Substitutions in a minibinder against a Nitrosomonas communis AAA domain-containing protein

The target was an AAA domain-containing protein from Nitrosomonas communis.

Target sequence: MKRLILVVGRSGQGKSYLARFLSFGHSFAALSVDEVYLDFVRTHCPMLYFDALNLYISPHYHAILKNRDHSMTHLGRDFVHEWLRYLATKILGLISLHDNVVVEGCLLDHCANEFQSAMASFGQVFVVSVVKQRYFLNDHELSMESVATLGLGMQEGV

Starting binder sequence: MSMTLEEAIKEYEDKGYTVKVEDKGNRLRATNKDGKTLIILRPVIDKDGKEEVHKVAFNEAEFF

In silico complex, binder last:
Amino acid sequence: MKRLILVVGRSGQGKSYLARFLSFGHSFAALSVDEVYLDFVRTHCPMLYFDALNLYISPHYHAILKNRDHSMTHLGRDFVHEWLRYLATKILGLISLHDNVVVEGCLLDHCANEFQSAMASFGQVFVVSVVKQRYFLNDHELSMESVATLGLGMQEGV
Amino acid sequence: MSMTLEEAIKEYEDKGYTVKVEDKGNRLRATNKDGKTLIILRPVIDKDGKEEVHKVAFNEAEFF
């Protein structure tokens, strides 16, 4: 039985801290969406790579976050689709190798529910929101230990 | 489990979608009679030296 935890929230809210807790304390394989994005830009649009490195927040990164204003970038909808396929490839690669995977990043904020639905056939998928170091599944607040145990000992399936 | 392009197309046609193949088969665009558009991405992973092609479907309106 495989578990995927998608950790969402604004920058600086504590997503990486939760991911490290799960990885160090509970043997989750961890994936930073920001690192995947930098790698994607390096390999698929290298002219943008140094902008992405220097700012992390490039115009193209903001276009993905807003997802409604493709006129702000010259890369458009095809870039976003290629990005999402690349990200999905990386996540599925980890799921194929590990029973427990945590993926965190603010780029997930606008698409986490779609990713949850799209990946449900590969395992149990949970969306955990982080606001000021507080963790929520739906509207229910959880401790980090409770996040680590999602889907254990209680499931008959989705 | 790996899925061929033809199997993916048939799956959505059987569900009532008209399917357009994009990006050399890496993406399908499935539109139903109500105008709903799904974007079906076909990520490829390398598992133990074998390519596996999967599908991940998104409602376009929820993304863009």
């Amino acid at each position: 039985m495989k578990r995927l935890i998608l950790v969402v929230g604004r920058s600086g809210q504590g997503k990486s801290y939760l991911a490290r807790f799960l990885s160090f304390g509970h043997s989750f394989a961890a994936l930073s969406v920001d690192e995947v994005y930098l790698d994607f830009v390096r390999t698929h649009c290298p002219m943008l790579y140094f902008d992405a490195l220097n700012l992390y927040i490039s115009p193209h990164y903001h276009a993905i976050l807003k997802n409604r204003d493709h006129s702000m970038t010259h890369l458009g909808r095809d870039f976003v689709h290629e990005w999402l396929r690349y990200l999905a490839t990386k996540i599925l690669g980890l799921i194929s190798l590990h029973d427990n995977v945590v993926v965190e990043g603010c780029l997930l904020d606008h698409c986490a529910n779609e990713f949850q639905s799209a990946m449900a056939s590969f395992g149990q998928v949970f969306v955990v929101s982080v606001v000021k170091q507080r963790y929520f599944l739906n509207d229910h607040e959880l401790s980090m230990e409770s996040v680590a145990t999602l889907g254990l000992g209680m499931q008959e399936g989705v | 489990m790996s899925m061929t392009l033809e199997e993916a197309i048939k799956e959505y046609e059987d569900k009532g979608y008209t399917v357009k193949v994009e990006d050399k088969g890496n993406r399908l665009r499935a539109t139903n009679k109500d105008g709903k558009t799904l974007i079906i991405l076909r990520p490829v992973i390398d598992k133990d030296g074998k390519e596996e092609v999967h599908k991940v479907a998104f409602n376009e309106a929820e993304f863009f």

However plausible they may seem, all structures and binding effects described here were computed, not measured.

1. Computed for F63M with F64K: much weaker binding than the starting design. In the binder's terminal loop, Phe63 had rested against the target's Leu84, Cys111 and Glu114, and Phe64 against its Arg77 and Val80. The mutant could not be placed reliably on the target. Losing both aromatic rings probably removed a hydrophobic anchor, and Lys64 may also have been repelled by Arg77.

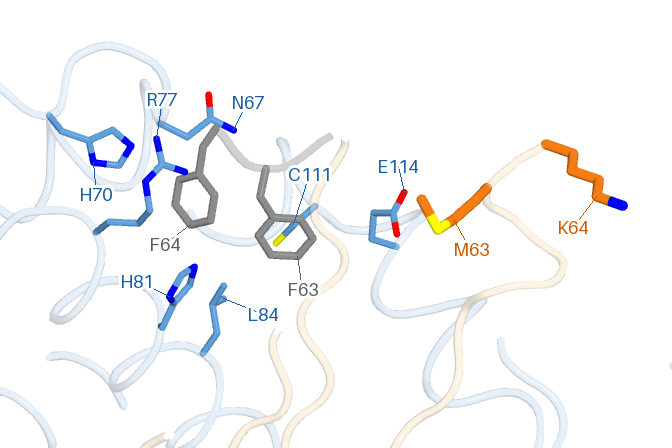
F63M and F64K overlaid on the earlier pose near target Arg77, Leu84, Cys111 and Glu114, with old side chains gray, new ones orange and target residues blue. The close-ups each come from a single predicted structure, whose polar contacts are dashed; the text follows the consensus of the predictions, so the two can differ.

2. The R42F/A57V variant was predicted to engage the target about as strongly as the starting design did. On the binder's third strand, Arg42 had only grazed target Arg85, and Phe42 found no lasting partner. On the fourth, Val57 remained as peripheral as the alanine, although neighboring Val56 lost its packing against target Ala118. Neither substitution was kept.

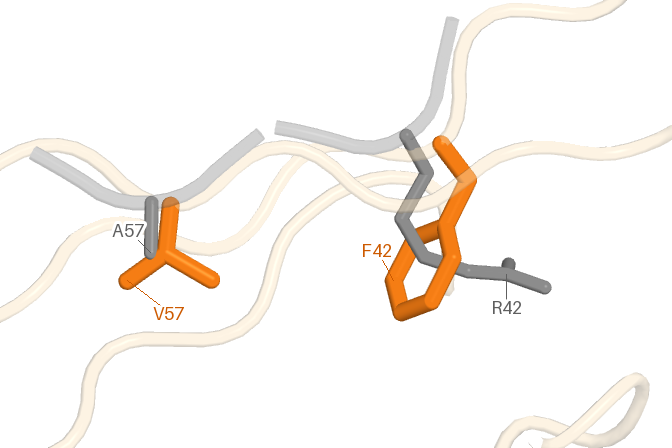
R42F and A57V, with no target residue near enough to be drawn.

3. Variant K47F/F63Y/F64K behaved in the model as a severely compromised binder, with no dependable binding position. Binder Lys47 had merely brushed target Ser96, so suspicion fell on the terminal phenylalanines. Keeping a ring at position 63 was not enough in this combination. F64K was shared with the first mutant, but was never tested alone.

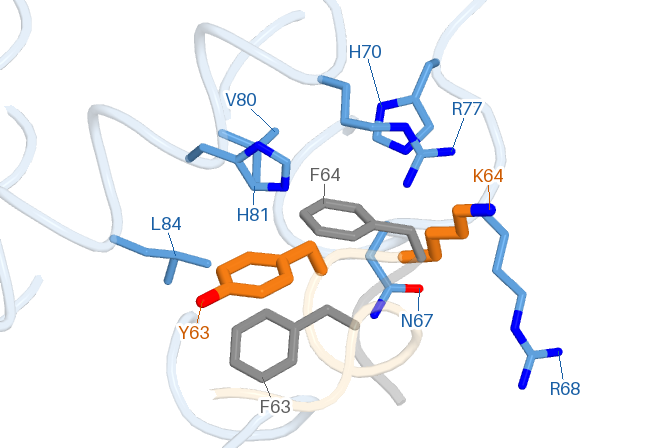
F63Y and F64K overlaid on the earlier pose near target Arg77, Val80 and Leu84.

4. Computed for T31E, P43A and E62S together: much tighter binding. Binder Glu62 had lain against the target's Glu114, pairing like charges, whereas Ser62 hydrogen-bonded to it. On the third strand, Pro43 had touched target Ala88, Thr89 and Leu92, and Ala43 retained only Thr89. Binder Val56 shifted from target Ala118 to Ala88, while binder Asp23 gained a salt bridge, and Asn26 a backbone hydrogen bond, to target Arg85. Position 31 stayed outside the interface. Relief of repulsion and a better-seated sheet were both plausible causes, though no substitution was isolated. This mutant became the best design so far.

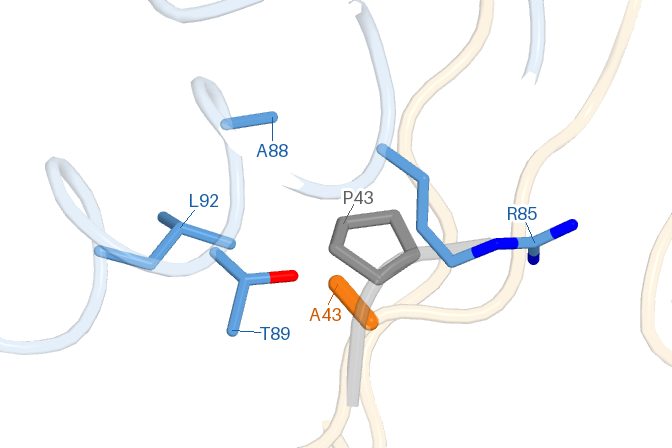
P43A beside target Arg85, Ala88, Thr89 and Leu92.

5. The E60S/F63W/F64P variant was predicted to engage the target far less strongly than the best design so far did. Binder Glu60 had formed a salt bridge with target Arg77 and a hydrogen bond with His81, and serine kept neither. The bulkier Trp63 still touched target Leu84 but left Cys111 and Glu114 for Ile64, Val80 and His110. Pro64 traded the ring's packing for a backbone hydrogen bond to Arg77. Binder Asn59 also lost its backbone bond to Glu114, suggesting that the whole tail had been unseated.

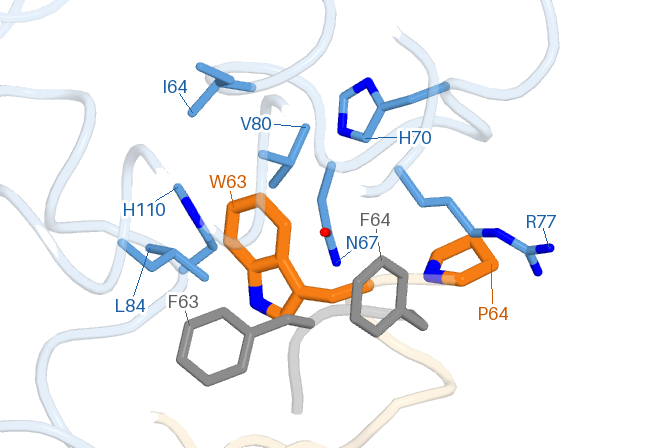
F63W and F64P among target Ile64, Arg77, Val80, Leu84 and His110.

6. Variant R27Q/L41M/F64M behaved computationally as a much poorer binder. On the binder's second strand, Gln27 escaped the arginine's like-charge encounter with target Arg85 and hydrogen-bonded to His81. Met41 preserved the leucine's contacts with target His81, Leu84 and Arg85. Met64, however, abandoned Arg77 and Val80 and only skimmed target residues 67 to 69, while binder Asn26 lost its bond to Arg85. A flexible chain apparently could not stand in for the flat terminal ring.

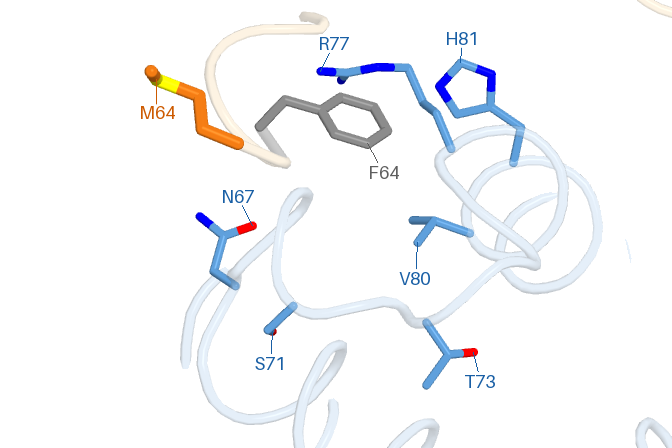
F64M near target Asn67, Arg77 and Val80.

7. Computed for K20E with K55R: tighter binding. Binder position 20, on the first strand, had no stable target contact before or after. On the fourth strand, Arg55 came just within reach of target Phe122, which the lysine had not, and adjacent Val56 regained target Ala118. These small differences did not clearly explain the gain. Both substitutions were carried forward into the new best design so far.

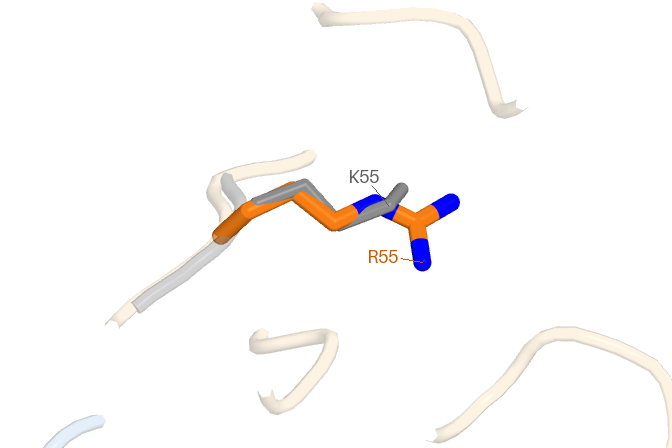
K55R, with no target residue near enough to be drawn.

8. The A57K/F58R variant was predicted to engage the target far more weakly than the best design so far did, and its placement was uncertain. Binder Ala57 had been marginal, but Phe58 had reached from the fourth strand to target Leu84, Phe115 and Ala118. Burying a charged arginine in that nonpolar patch would be costly, although Lys57 may have contributed too.

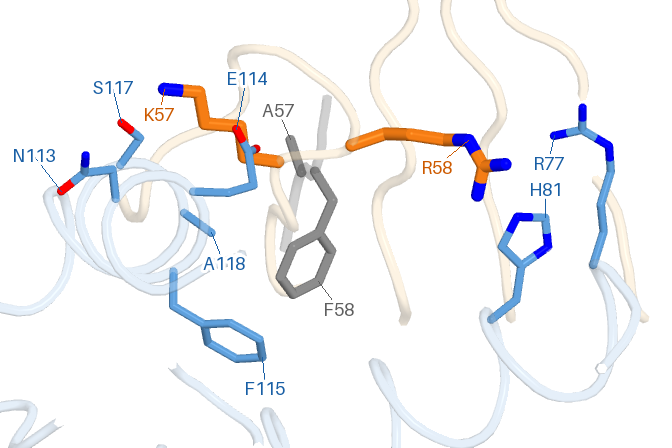
A57K and F58R overlaid on the earlier pose near target Glu114, Phe115 and Ala118.

9. Variant M1P/K24E behaved in the model as a binder roughly equivalent to the best design so far. Both binder positions lay in loops, and neither held on to the target before or after substitution, which probably explained why even a charge reversal mattered little. The mutant was not adopted.

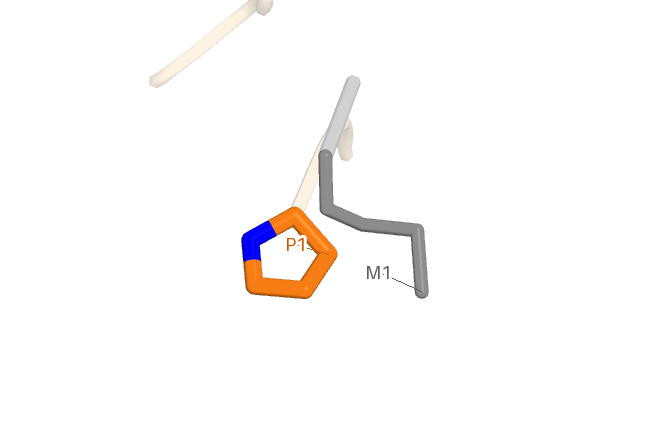
M1P, with no target residue near enough to be drawn.

10. Computed for A43S with E60Y: much weaker binding. Binder Ser43 hydrogen-bonded to target Thr89, where alanine had simply packed, and Tyr60 replaced the salt bridge to target Arg77 with a hydrogen bond. Binder Lys47 settled against target Ser96, but Ile39 lost His81. The new hydrogen bonds seemingly did not repay the loss of the charge pair or the cost of stripping water from the serine hydroxyl.

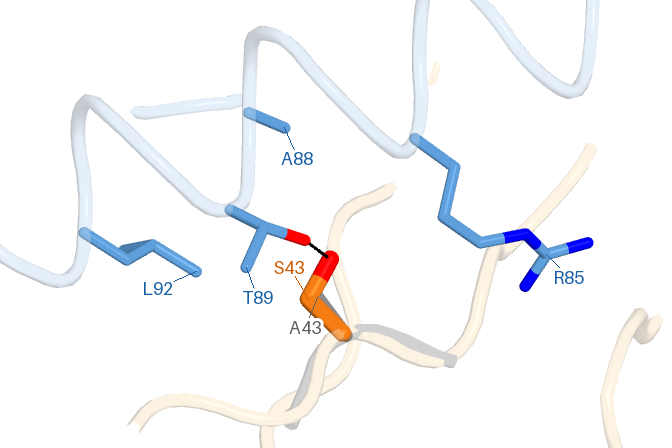
A43S beside target Ala88, Thr89 and Leu92.

11. The K47Q/F64L variant was predicted to engage the target less strongly than the best design so far did. Binder Gln47 gained a hydrogen bond to target Ser96. Leu64 kept target Arg77 and reached Thr73, but gave up Met72 and Val80, which the phenylalanine had covered. Hydrophobicity alone thus seemed insufficient here, perhaps because a broad ring spans the site and can lie against an arginine.

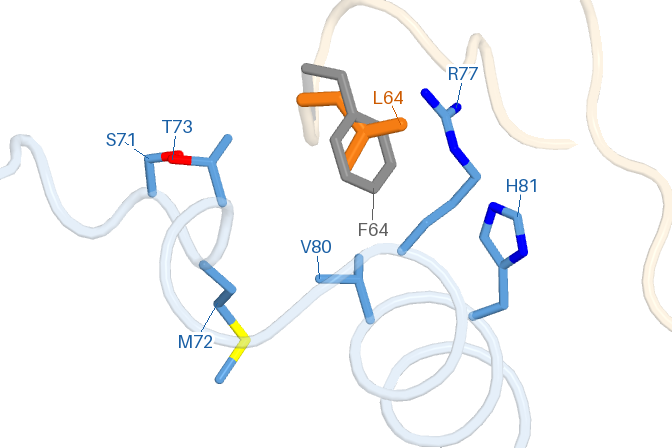
F64L near target Met72, Thr73, Arg77 and Val80.

12. Variant V56A/F58L behaved computationally as a greatly weakened binder. Binder Val56 had fitted among target Ala88, Ala118 and Met119, whereas alanine scarcely reached Ala118. Leu58 held target Leu84 and touched Glu114, but lost Phe115 and Ala118. Shrinking both side chains probably left the space between the target's helices underfilled. A new salt bridge from binder Arg27 to target Asp78 did not compensate.

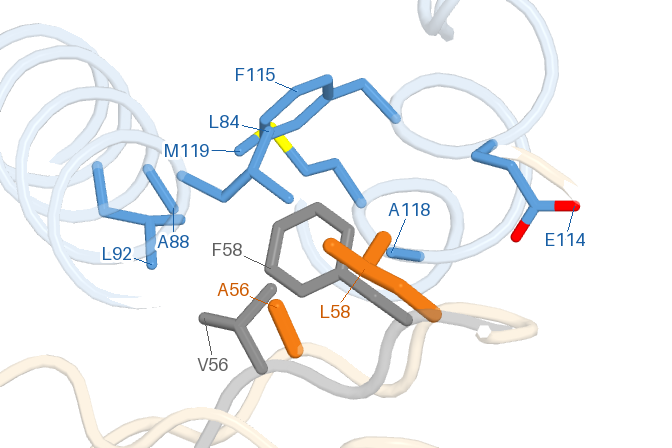
V56A and F58L facing target Leu84, Ala88, Phe115, Ala118 and Met119.

13. Computed for E11A, T37I and E51P together: much weaker binding, with no trustworthy arrangement of the complex. None of these binder residues, in the helix, third strand and fourth strand respectively, had kept contact with the target, so contacts offered no explanation. Proline, which lacks a backbone amide hydrogen, may have disturbed the sheet.

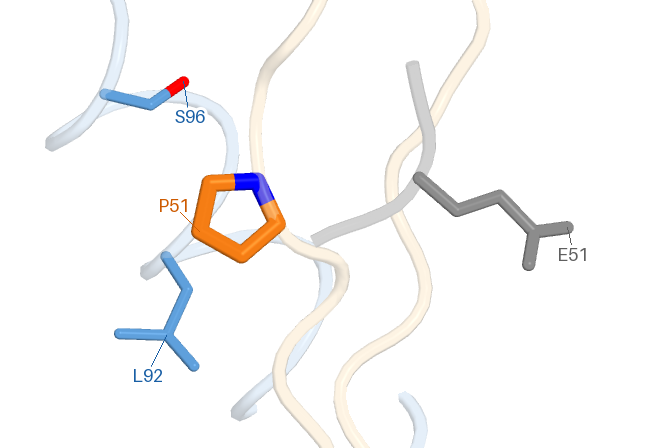
E51P overlaid on the earlier pose near target Leu92 and Ser96.

14. The D23R/I45E variant was predicted to engage the target far less strongly than the best design so far did, and found no convincing position on it. Binder Asp23 had sat near target Glu82 while forming a salt bridge with Arg85, a pairing that arginine would turn into repulsion. Binder Ile45 had covered target Leu92 and Gly93, a surface offering glutamate no countercharge. Either substitution could have been responsible.

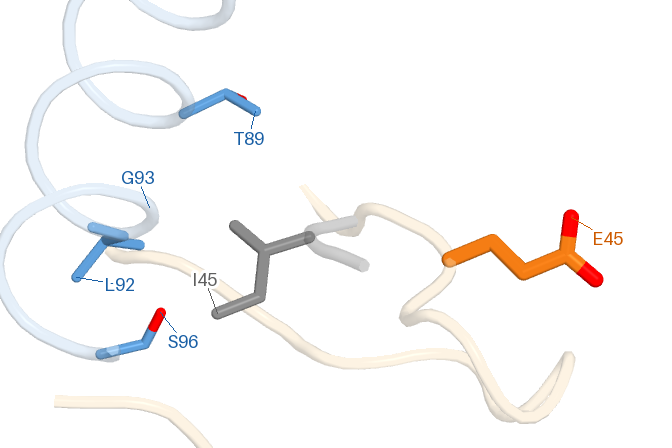
I45E overlaid on the earlier pose near target Thr89, Leu92, Gly93 and Ser96.

15. Variant R27K/V56T/F58Q behaved in the model as a badly impaired binder that could not be positioned with any certainty. Lysine preserved the charge of binder Arg27, which had leaned on target His81. The other substitutions put polar groups where the binder had met target Leu84, Ala88, Phe115, Ala118 and Met119, and were the likelier cause.

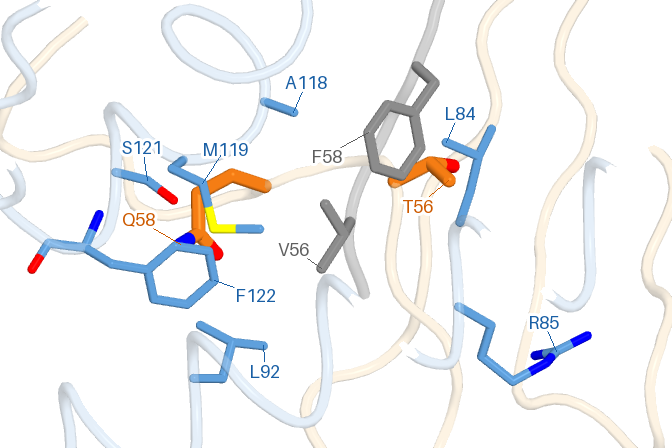
V56T and F58Q overlaid on the earlier pose near target Leu84, Ala118, Met119 and Phe122.

16. Computed for K47W with A57K: much weaker binding, again without a well-defined complex. Binder Lys47 had only just reached target Ser96, and Ala57 target Glu114 and Ala118, so lost contacts explained little. A57K had also appeared in the eighth mutant. Since valine had been tolerated there, lysine's length or charge may have been unsuitable, but tryptophan could not be excluded.

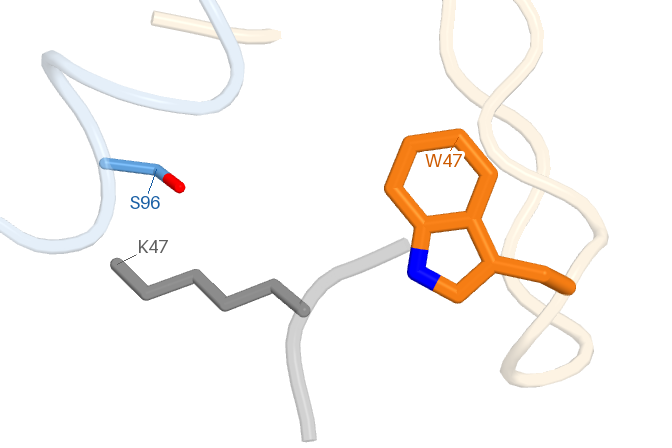
K47W overlaid on the earlier pose near target Ser96.

17. The R27T/R29T/E60Q variant was predicted to engage the target less strongly than the best design so far did. Binder Thr27 hydrogen-bonded to target Arg85 but no longer packed against His81, and position 29 remained peripheral. Gln60, similar in shape to glutamate but uncharged, hardly met target Arg77. Binder Glu22 took up a salt bridge with that arginine and Ile45 gained target Thr89, while Val56 lost Met119. As in the other mutants at position 60, removing the carboxylate accompanied a predicted loss.

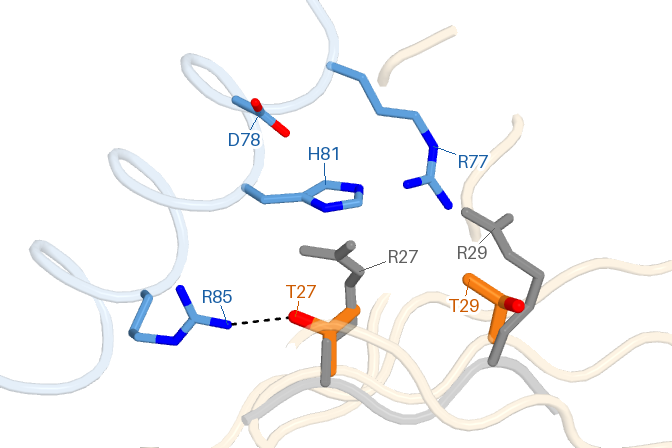
R27T and R29T near target Arg77, Asp78, His81 and Arg85.

The best design overall was the seventh mutant, carrying K20E, T31E, P43A, K55R and E62S. It was predicted to bind far better than the starting design, through a confidently modelled interface.

Final binder sequence: MSMTLEEAIKEYEDKGYTVEVEDKGNRLRAENKDGKTLIILRAVIDKDGKEEVHRVAFNEASFF

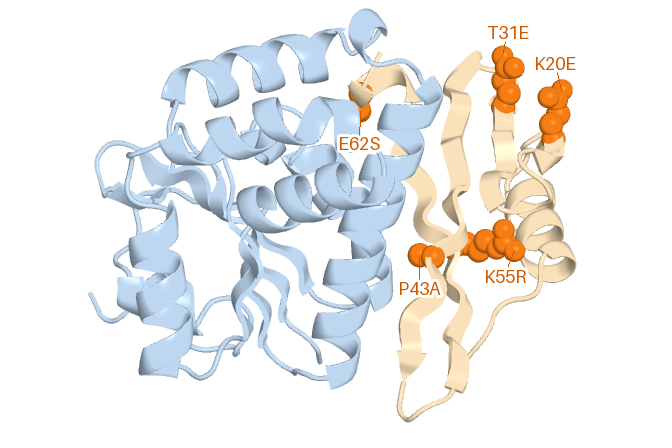
The final complex, with the target pale blue, the binder pale orange and side chains that differ from the start as orange spheres.

The predictions favored a binder that laid nonpolar side chains across the target's helices: Leu41 on Leu84, Ile45 on Leu92 and Gly93, Val56 among Ala88, Ala118 and Met119, and Phe58 on Leu84, Phe115 and Ala118. They also favored the terminal rings, with Phe63 against target Val80, Leu84 and Cys111, and Phe64 against Met72, Arg77 and Val80. Around this core, the preferred binder had a small alanine at 43, a neutral hydrogen-bonding serine at 62 facing target Glu114, and acidic residues at 23 and 60 facing target Arg85 and Arg77. Although substitutions were tested only in combination, the predictions argued against shrinking the core side chains or making them polar, replacing either terminal phenylalanine, placing lysine at 57, or trading the salt bridge at 60 for a neutral contact.